# Editing a minibinder against a Knr4/Smi1-like domain

The surface covered by this binder lay on a Knr4/Smi1-like domain-containing protein from Cytophagales. It ran from a group of nonpolar strand residues, past an acidic side chain and a tyrosine-bearing loop, to the end of the target chain. The binder was a largely helical protein of 93 residues.

Target sequence: MNWISRIEKLPRSASVTYRCNPPVVDEELAFLAAALEVRLPEELRQLYLLTDGLAEELQGIGTTGYLVLPAQVLLHENQRLRQTACYCVHDLLLVAPAYTGDYYGYLIADDGSVSTDIYIWSCTDNTRVRVAASLAEFLVSWVSSELTA

Starting binder sequence: MSKLETILQKFVKDVIGYLKGKRKGIYNEEKQKKARDNIFNMFMDFLNNQEEFKDDEEIKELAKRVKDLMAKVEKDDNLTPEEIKEKFRKILQ

The two are predicted to dock like this:
């Protein structure tokens, strides 16, 4: 996976940019994976080793959101939802919020492994609908306003 | 590009994304209301955080027109993303 090339190819408008952050170190990723009892999908791990999340920014205004949450925010949000959601969500690794208050993320198999598919999880009825075949496809679809249910 | 144009373009991008999901049937009425409120509230938050727009009656009137146009655009399933962008661009004229 060449994330530099993928990020550079994301569609843009004159007013919207996508900001990278300093990379996450290996030790922090190992801690996060252990805390969430998951084997990080390789594409997500490679993204974090390049950048701590991916921010959306409006020119002259500032950060408006994250297409992929920073690692510490991802850790805290997944822990929070596992403790407070009405449903058991230990089989989810959530990576970004949606407009509706739902979240996008991966499904975690019983052995802790994660397929590449991205789902939207509904916190109100616990449905999981596949929206992309990979994180890279998810980002392109997000930026293009073409995410599907 | 002015700050107002930038804030409006972000709003329009979010509206287009929301409408694509709605037209594919992925949102029940509760989620539709939440999405509309979240998108419009973010737009208002960005406006209200700009010193030059604070307590500006013309900006308040613009925000009303933006909200009304969002409702009209949501009801017309035949609009393309480009037509939606153009409708909102004309609000600034």
């Amino acid at each position: 996976m060449n994330w530099i090339s993928r990020i550079e190819k994301l569609p843009r408008s004159a007013s919207v940019t996508y900001r990278c952050n300093p990379p996450v170190v290996d030790e922090e990723l190992a801690f996060l994976a252990a805390a969430l009892e998951v084997r990080l999908p390789e594409e997500l791990r490679q993204l974090y080793l390049l950048t701590d999340g991916l921010a959306e920014e409006l020119q002259g205004i500032g950060t408006t959101g994250y297409l992929v949450l920073p690692a510490q925010v991802l850790l805290h949000e997944n822990q929070r939802l596992r403790q407070t959601a009405c449903y058991c969500v230990h089989d989810l690794l959530l990576v970004a919020p949606a407009y509706t208050g739902d979240y996008y993320g991966y499904l975690i198999a019983d052995d802790g492994s994660v397929s590449t598919d991205i789902y939207i999880w509904s916190c109100t009825d616990n449905t999981r609908v596949r929206v992309a075949a990979s994180l890279a496809e998810f980002l392109v679809s997000w930026v293009s306003s073409e995410l599907t249910a | 590009m002015s700050k107002l144009e930038t804030i409006l373009q972000k709003f329009v991008k979010d509206v287009i994304g929301y409408l694509k999901g709605k037209r594919k049937g992925i949102y029940n009425e509760e989620k539709q209301k939440k999405a509309r409120d979240n998108i419009f509230n973010m737009f208002m938050d960005f406006l209200n955080n700009q010193e030059e727009f604070k307590d500006d009656e013309e900006i308040k009137e613009l925000a009303k027109r933006v909200k009304d146009l969002m409702a009209k655009v949501e009801k017309d399933d035949n609009l393309t993303p480009e037509e939606i962008k153009e409708k909102f661009r004309k609000i600034l004229q």

All structures and changes in binding described here were computed by a predictive model, and none was measured.

Initially, binder helix 1 lay along target S15, E56, L58 and I61 and reached S145, E146 and T148. Helix 2 met target Y99, D102 and S122, and its F46 rested on target L58, I61 and T64. Each variant was made from the reference, the best design up to that point, and compared with it. All edits were in the binder.

## Y18R + K34N

The predicted effect of Y18R + K34N was weaker binding. In helix 1, Y18 had only grazed target Y99, whereas arginine lay against Y99 and T100 and hydrogen-bonded to the A98 backbone. In helix 2, N34 lost the lysine's marginal contact with the same loop. The binder also shifted, breaking the bonds from its K20 to target S145 and E146, so local gains may have been paid for elsewhere. The starting design remained the reference.

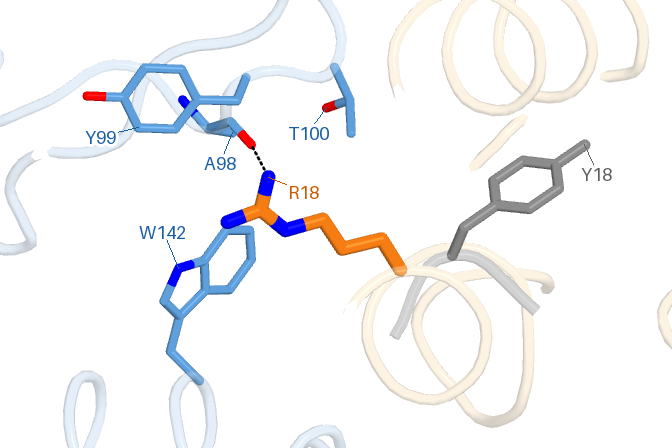
Y18R beside target A98, Y99, T100 and W142, with the old side chain in gray, the new one in orange and target residues in blue. In every panel, a dashed line is a polar contact in that particular model; some don't hold up in repeat predictions, and the text doesn't count them.

## K31E + A35L

Compared with the reference, K31E + A35L produced far looser predicted binding, and the model could not place the binder reliably. In helix 2, K31 had formed a salt bridge with target D102 and a hydrogen bond to S122, while A35 sat at the edge of target Y99 and T100. Charge repulsion from glutamate and crowding by leucine were both plausible causes. Neither edit was kept.

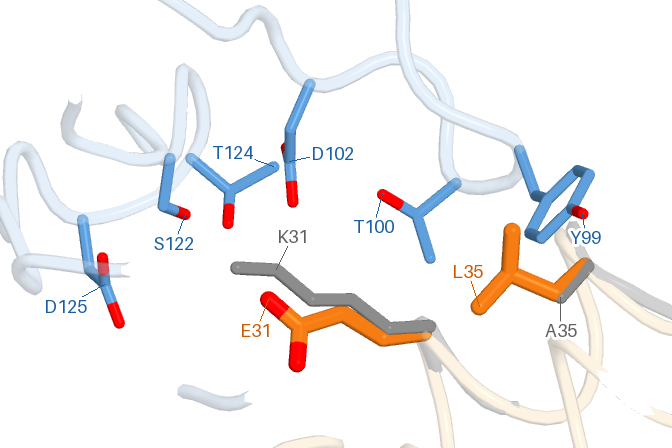
K31E + A35L laid onto the earlier design's pose, near target Y99, T100, D102 and S122.

## T6A + Q9E

The T6A + Q9E variant was judged better in predicted binding and became the reference. Both positions lay in helix 1. Alanine retained the threonine's contact with target L58 but left S15. Q9 had hydrogen-bonded to target S15, and E9 bonded to S13 as well as to the side chain and backbone of S15. A carboxylate is a good acceptor for hydroxyl and backbone NH groups, which may explain the gain, although the edits were not separated.

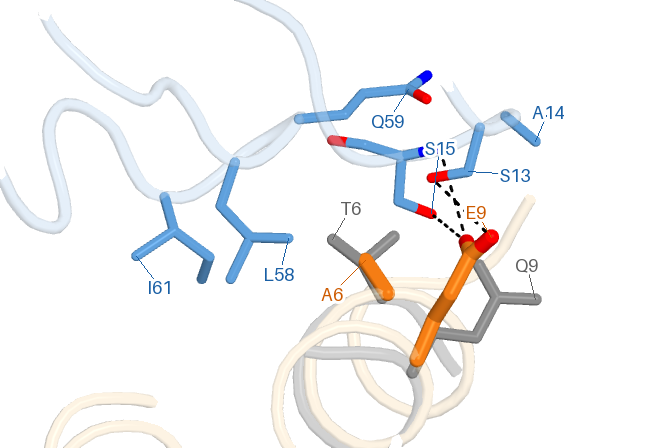
T6A + Q9E with target S13, S15, L58 and I61.

## F46Y + P81A

When introduced into this binder, F46Y + P81A improved predicted binding, and both edits were carried forward. Y46 stayed against target I61 and T64 but gave up L58. In helix 4, P81 had scarcely reached target A149, whereas A81 settled against L147, as did binder L19. Alanine suits a helix and may have eased the approach to the target's tail, but either edit could have contributed.

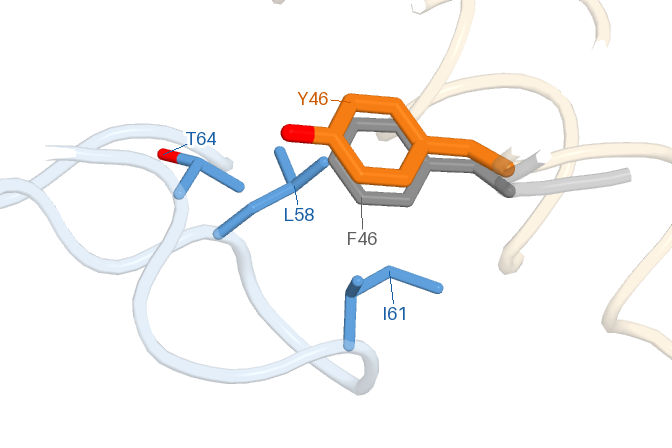
F46Y beside target L58, I61 and T64.

## R23L + A35Q

With R23L + A35Q applied, modelled binding was reduced, and the reference stood. R23, in helix 1, had lain against target L147, which the shorter leucine only brushed. Q35 engaged target Y99 and T100 no better than alanine had. Arginine's long aliphatic stem can supply nonpolar contact, so a more hydrophobic replacement need not pack better if it lacks the reach.

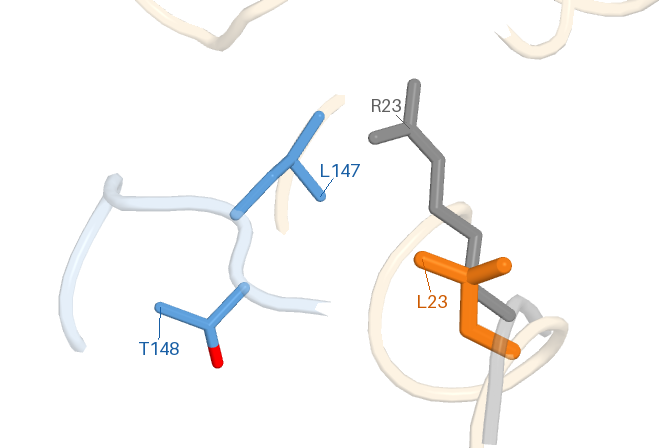
R23L near target L147 and T148.

## E9Q + K10P

The predicted consequence of E9Q + K10P was greatly weakened binding, with no dependable placement of the binder. The pair removed the carboxylate bonded to target S13 and S15, and a lysine that paired with target E56 while lying across L58 and T64. Glutamine had been accommodated in the starting design, so suspicion fell mainly on proline, which lacks the backbone NH needed within a helix. Both edits were discarded.

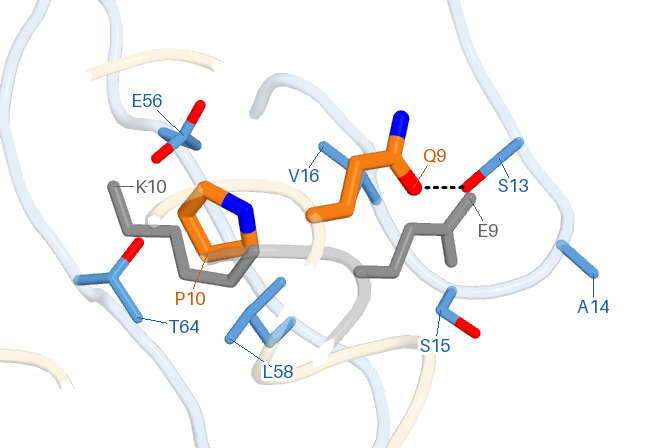
E9Q + K10P with target S13, S15, E56, L58 and T64.

## E9H + Y27A

The expected effect of E9H + Y27A was much weaker binding, and the pair was dropped. H9 still bonded to target S15, but no longer to its backbone or to S13. In the loop after helix 1, alanine lost the contact that Y27 had made with target T100. Thinning the interface at two separate places may account for the size of the loss.

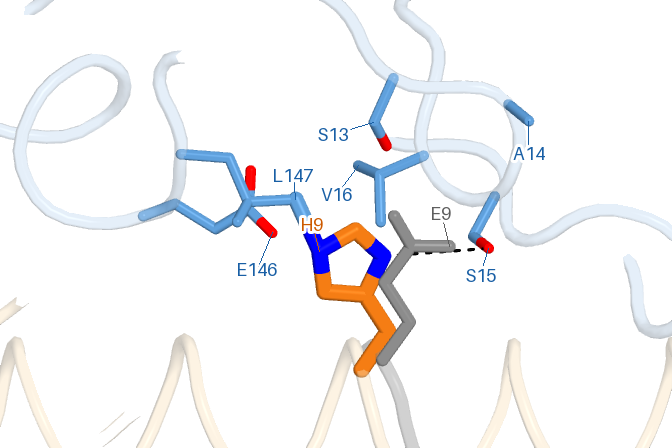
E9H near target S13, A14, S15 and V16.

## K13M + D14Q

Relative to the reference, K13M + D14Q gave looser predicted binding and was not retained. In helix 1, methionine preserved the contact of K13 with target V16 but could not form its salt bridge with E56. Q14 stayed against target Y99 and removed a negative charge that had sat close to E56. That relief should have been favorable, which made the lost salt bridge the likelier cost.

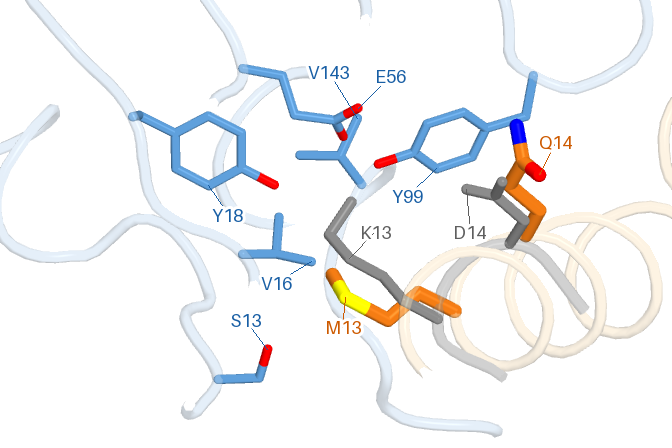
K13M + D14Q with target V16, Y18, E56 and Y99.

## A6T + A81P

The A6T + A81P variant was predicted to bind less well, leaving the reference unchanged. Both edits restored starting residues. T6 regained contact with target S15, but binder E9 lost its bond to the S15 backbone, and P81 did not hold target L147. The result suggested that at least one of the two alanines was useful, without showing which.

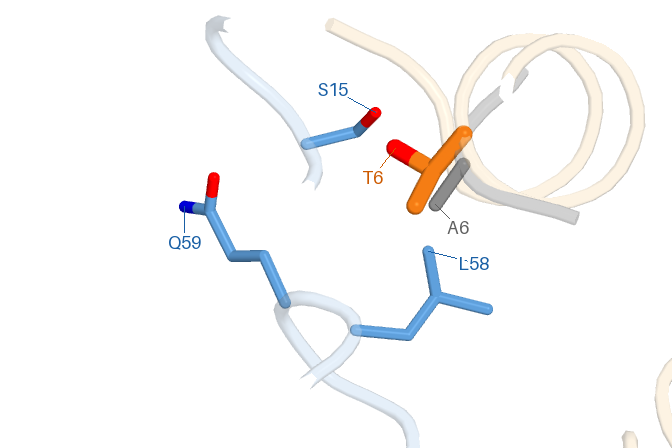
A6T beside target S15, L58 and Q59.

## K10F + T80W

When introduced, K10F + T80W severely impaired predicted binding, and neither was kept. Phenylalanine covered target V16, E56, L58 and T64 but forfeited the salt bridge. In the loop before helix 4, tryptophan reached target T148, where threonine had only skimmed L147. Meanwhile, binder K31 lost its packing on target T100 and D102. The bulky rings may have disturbed the overall fit, and covering E56 with a nonpolar group may have added a penalty.

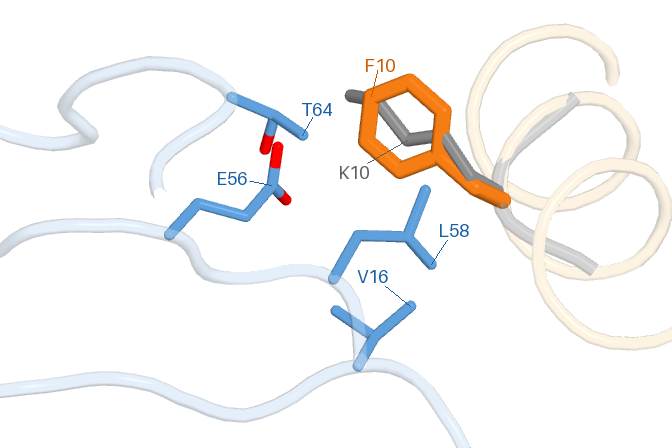
K10F among target V16, E56, L58 and T64.

## A6V + Y46A

With A6V + Y46A applied, binding was expected to fall, and the reference was retained. Valine added target S15 to the L58 contact of alanine, while A46 lost the tyrosine's contacts with target I61 and T64. Leaving that patch uncovered was a plausible cause. However, valine, like threonine, is β-branched and less suited to a helix than alanine, so position 6 may have shared the cost.

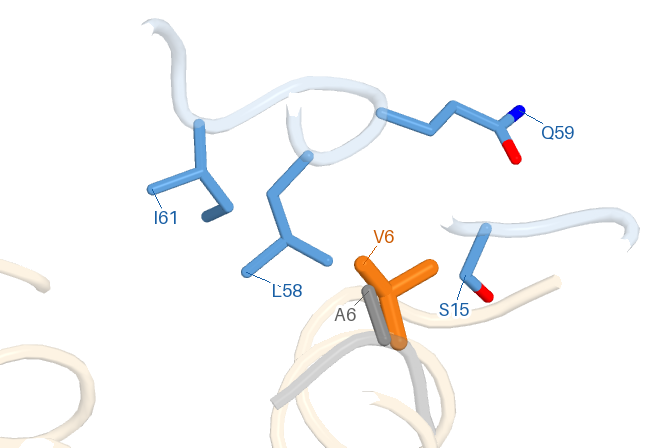
A6V beside target S15, L58, Q59 and I61.

## K31H + M42N

The computed consequence of K31H + M42N was roughly preserved binding, so the reference stayed. Histidine rested on target S122, giving up the lysine's salt bridge with D102 and hydrogen bonds to S122 and T124. Further along helix 2, M42 had made no lasting contact, and N42 just reached target Y99. A new backbone hydrogen bond from binder G17 to Y99 may have compensated. Evidently the D102 salt bridge was not indispensable in the model.

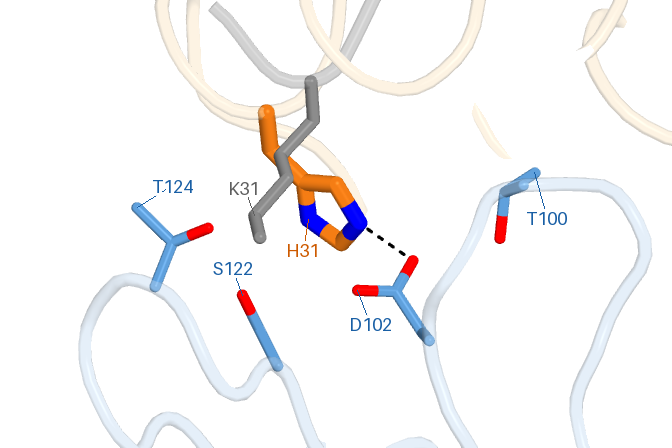
K31H with target T100, D102, S122 and T124.

## K10H + N38I

The predicted effect of K10H + N38I was weaker binding, and the edits were set aside. Histidine hydrogen-bonded to target E56 and T64 but, being mostly neutral, did not reproduce the salt bridge. In helix 2, isoleucine exchanged the hydrogen bond from N38 to the target Y99 backbone for packing on T100. Either loss of a specific polar interaction could have mattered.

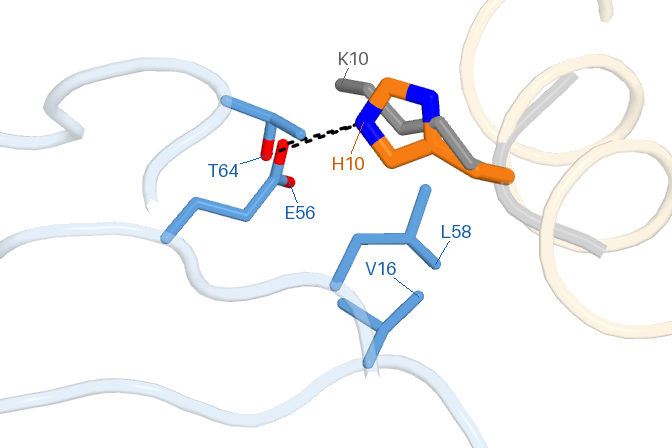
K10H among target V16, E56, L58 and T64.

## D14Q + Y46L

Compared with the reference, D14Q + Y46L produced tighter predicted binding, and this variant became the new reference. Q14 kept its contact with target Y99 and removed the like charge near E56, this time with binder K13 still present. L46 touched target T64 but not I61, which binder K3 now contacted along with G60. Binder K10 gained a hydrogen bond to T64, although E9 lost its bond to the target S15 backbone. Charge relief and a better fit of leucine were both reasonable explanations.

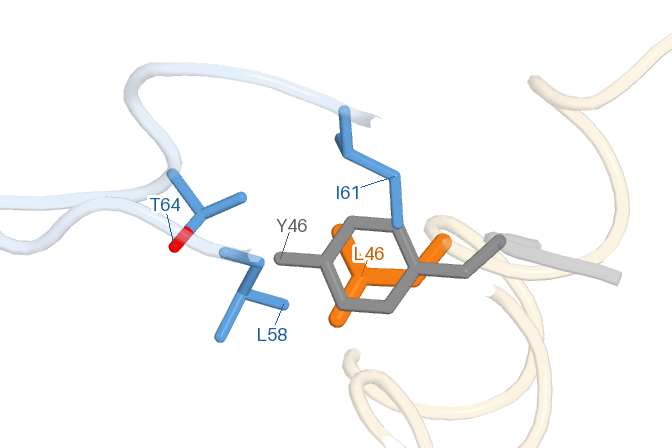
Y46L beside target L58, I61 and T64.

## K34R + D37E

The K34R + D37E variant was judged about equivalent in predicted binding and was not adopted. K34 had hydrogen-bonded to target T124, whereas arginine lay against T124 and bonded to the G101 backbone. Neither acid at helix 2 position 37 made a persistent contact. Both edits conserved charge, and one hydrogen bond apparently substituted for another.

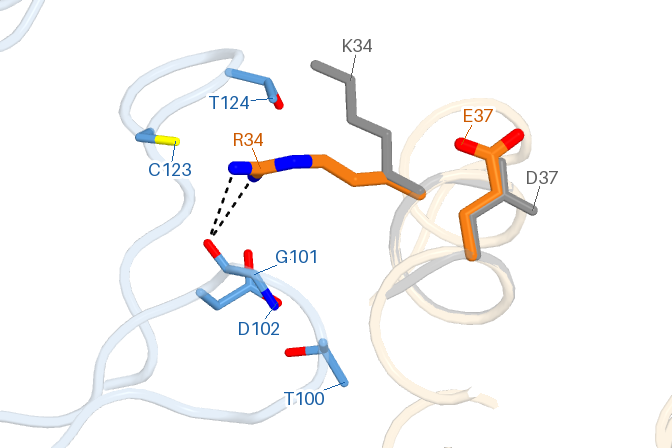
K34R + D37E near target T100, G101, D102 and T124.

## K10L + L46Y

When introduced together, K10L + L46Y impaired predicted binding, and the reference held. Leucine kept the lysine's packing on target L58 and T64 but lost the E56 salt bridge and hydrogen bonds to T64 and Y99. Y46 regained target I61 and bonded to the T64 backbone. These gains did not rescue the pair, though the loss could not be assigned to either edit.

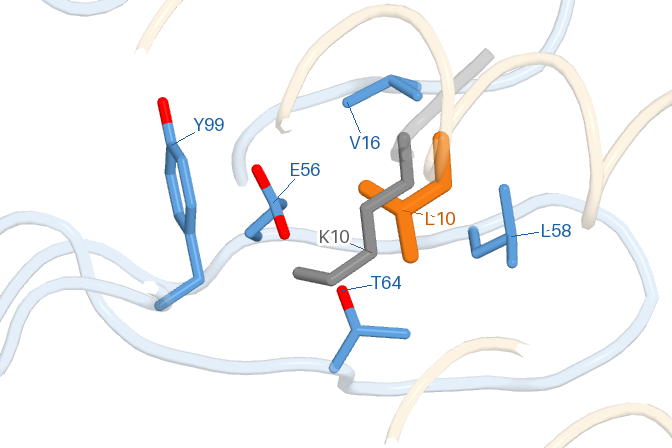
K10L with target V16, E56, L58, T64 and Y99.

## K10L + I26L

With K10L + I26L applied, modelled binding was roughly maintained, and the reference was unchanged. L10 lay against target V16, L58 and T64, and neither it nor binder K13 formed a salt bridge with E56. In the loop after helix 1, L26 kept only target V129 of the isoleucine's contacts with I120, V129 and W142. Renewed contacts from binder A6 to target L58 and from E9 to the S15 backbone may have offset the losses. Lysine at position 10 was therefore replaceable here, hinting that L46Y had contributed to the preceding decline.

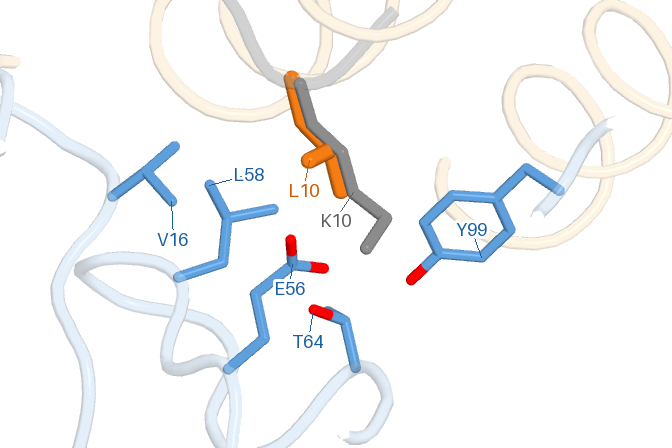
K10L among target V16, E56, L58 and T64.

## K3D + L79F

The predicted consequence of K3D + L79F was essentially preserved binding, and neither edit was carried forward. At the start of helix 1, aspartate touched target G60 and I61 just as lysine had. In the loop, F79 remained as peripheral to target L147 as leucine. The charge reversal was probably tolerated because position 3 had no charged partner.

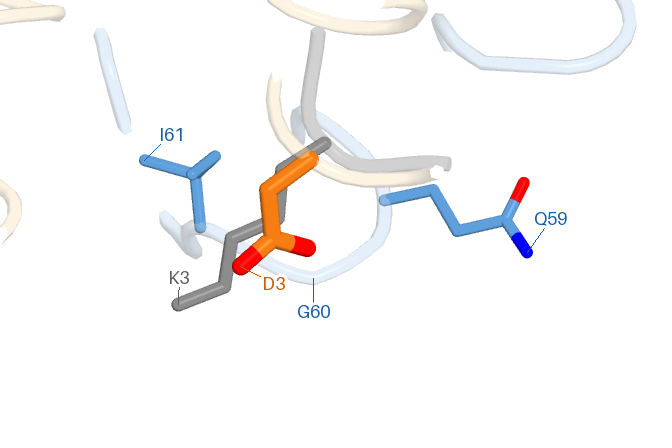
K3D beside target Q59, G60 and I61.

## The final design

The best design was the reference established by D14Q + Y46L. It differed from the start by T6A + Q9E + D14Q + F46L + P81A, and its predicted binding was far better, with a confidently modelled interface.

Final binder sequence: MSKLEAILEKFVKQVIGYLKGKRKGIYNEEKQKKARDNIFNMFMDLLNNQEEFKDDEEIKELAKRVKDLMAKVEKDDNLTAEEIKEKFRKILQ

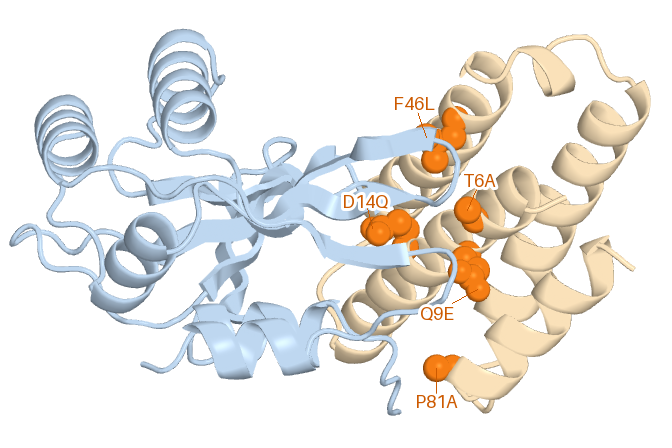
The whole final complex, with the target in pale blue, the binder in pale orange and side chains that differ from the start as orange spheres.

## What this target wants from a binder

The predictions favored a binder whose first helix carried much of the interface: glutamate at position 9 for target S13 and S15, lysines at 10 and 13 for target E56, and neutral glutamine at 14 against target Y99. Small alanines were favored at 6 and 81, and a medium-sized nonpolar side chain at 46 for target T64. The final model also placed binder K20 and R23 along the target's tail, I26 on target I120, V129 and W142, and N38 at the target T100 backbone. Positions 3, 34 and 37 tolerated aspartate, arginine and glutamate, respectively, while leucine at 10 and histidine at 31 were each accommodated in one pairing.

The predictions argued against proline or an aromatic ring at binder position 10, an acid at 14 or 31, larger residues at 35, and trimming 27 or 46 to alanine. Because every edit was tried with a partner, these preferences remained inferences. Across the variants, complementary charge and an undisturbed fit appeared to count for more than added bulk.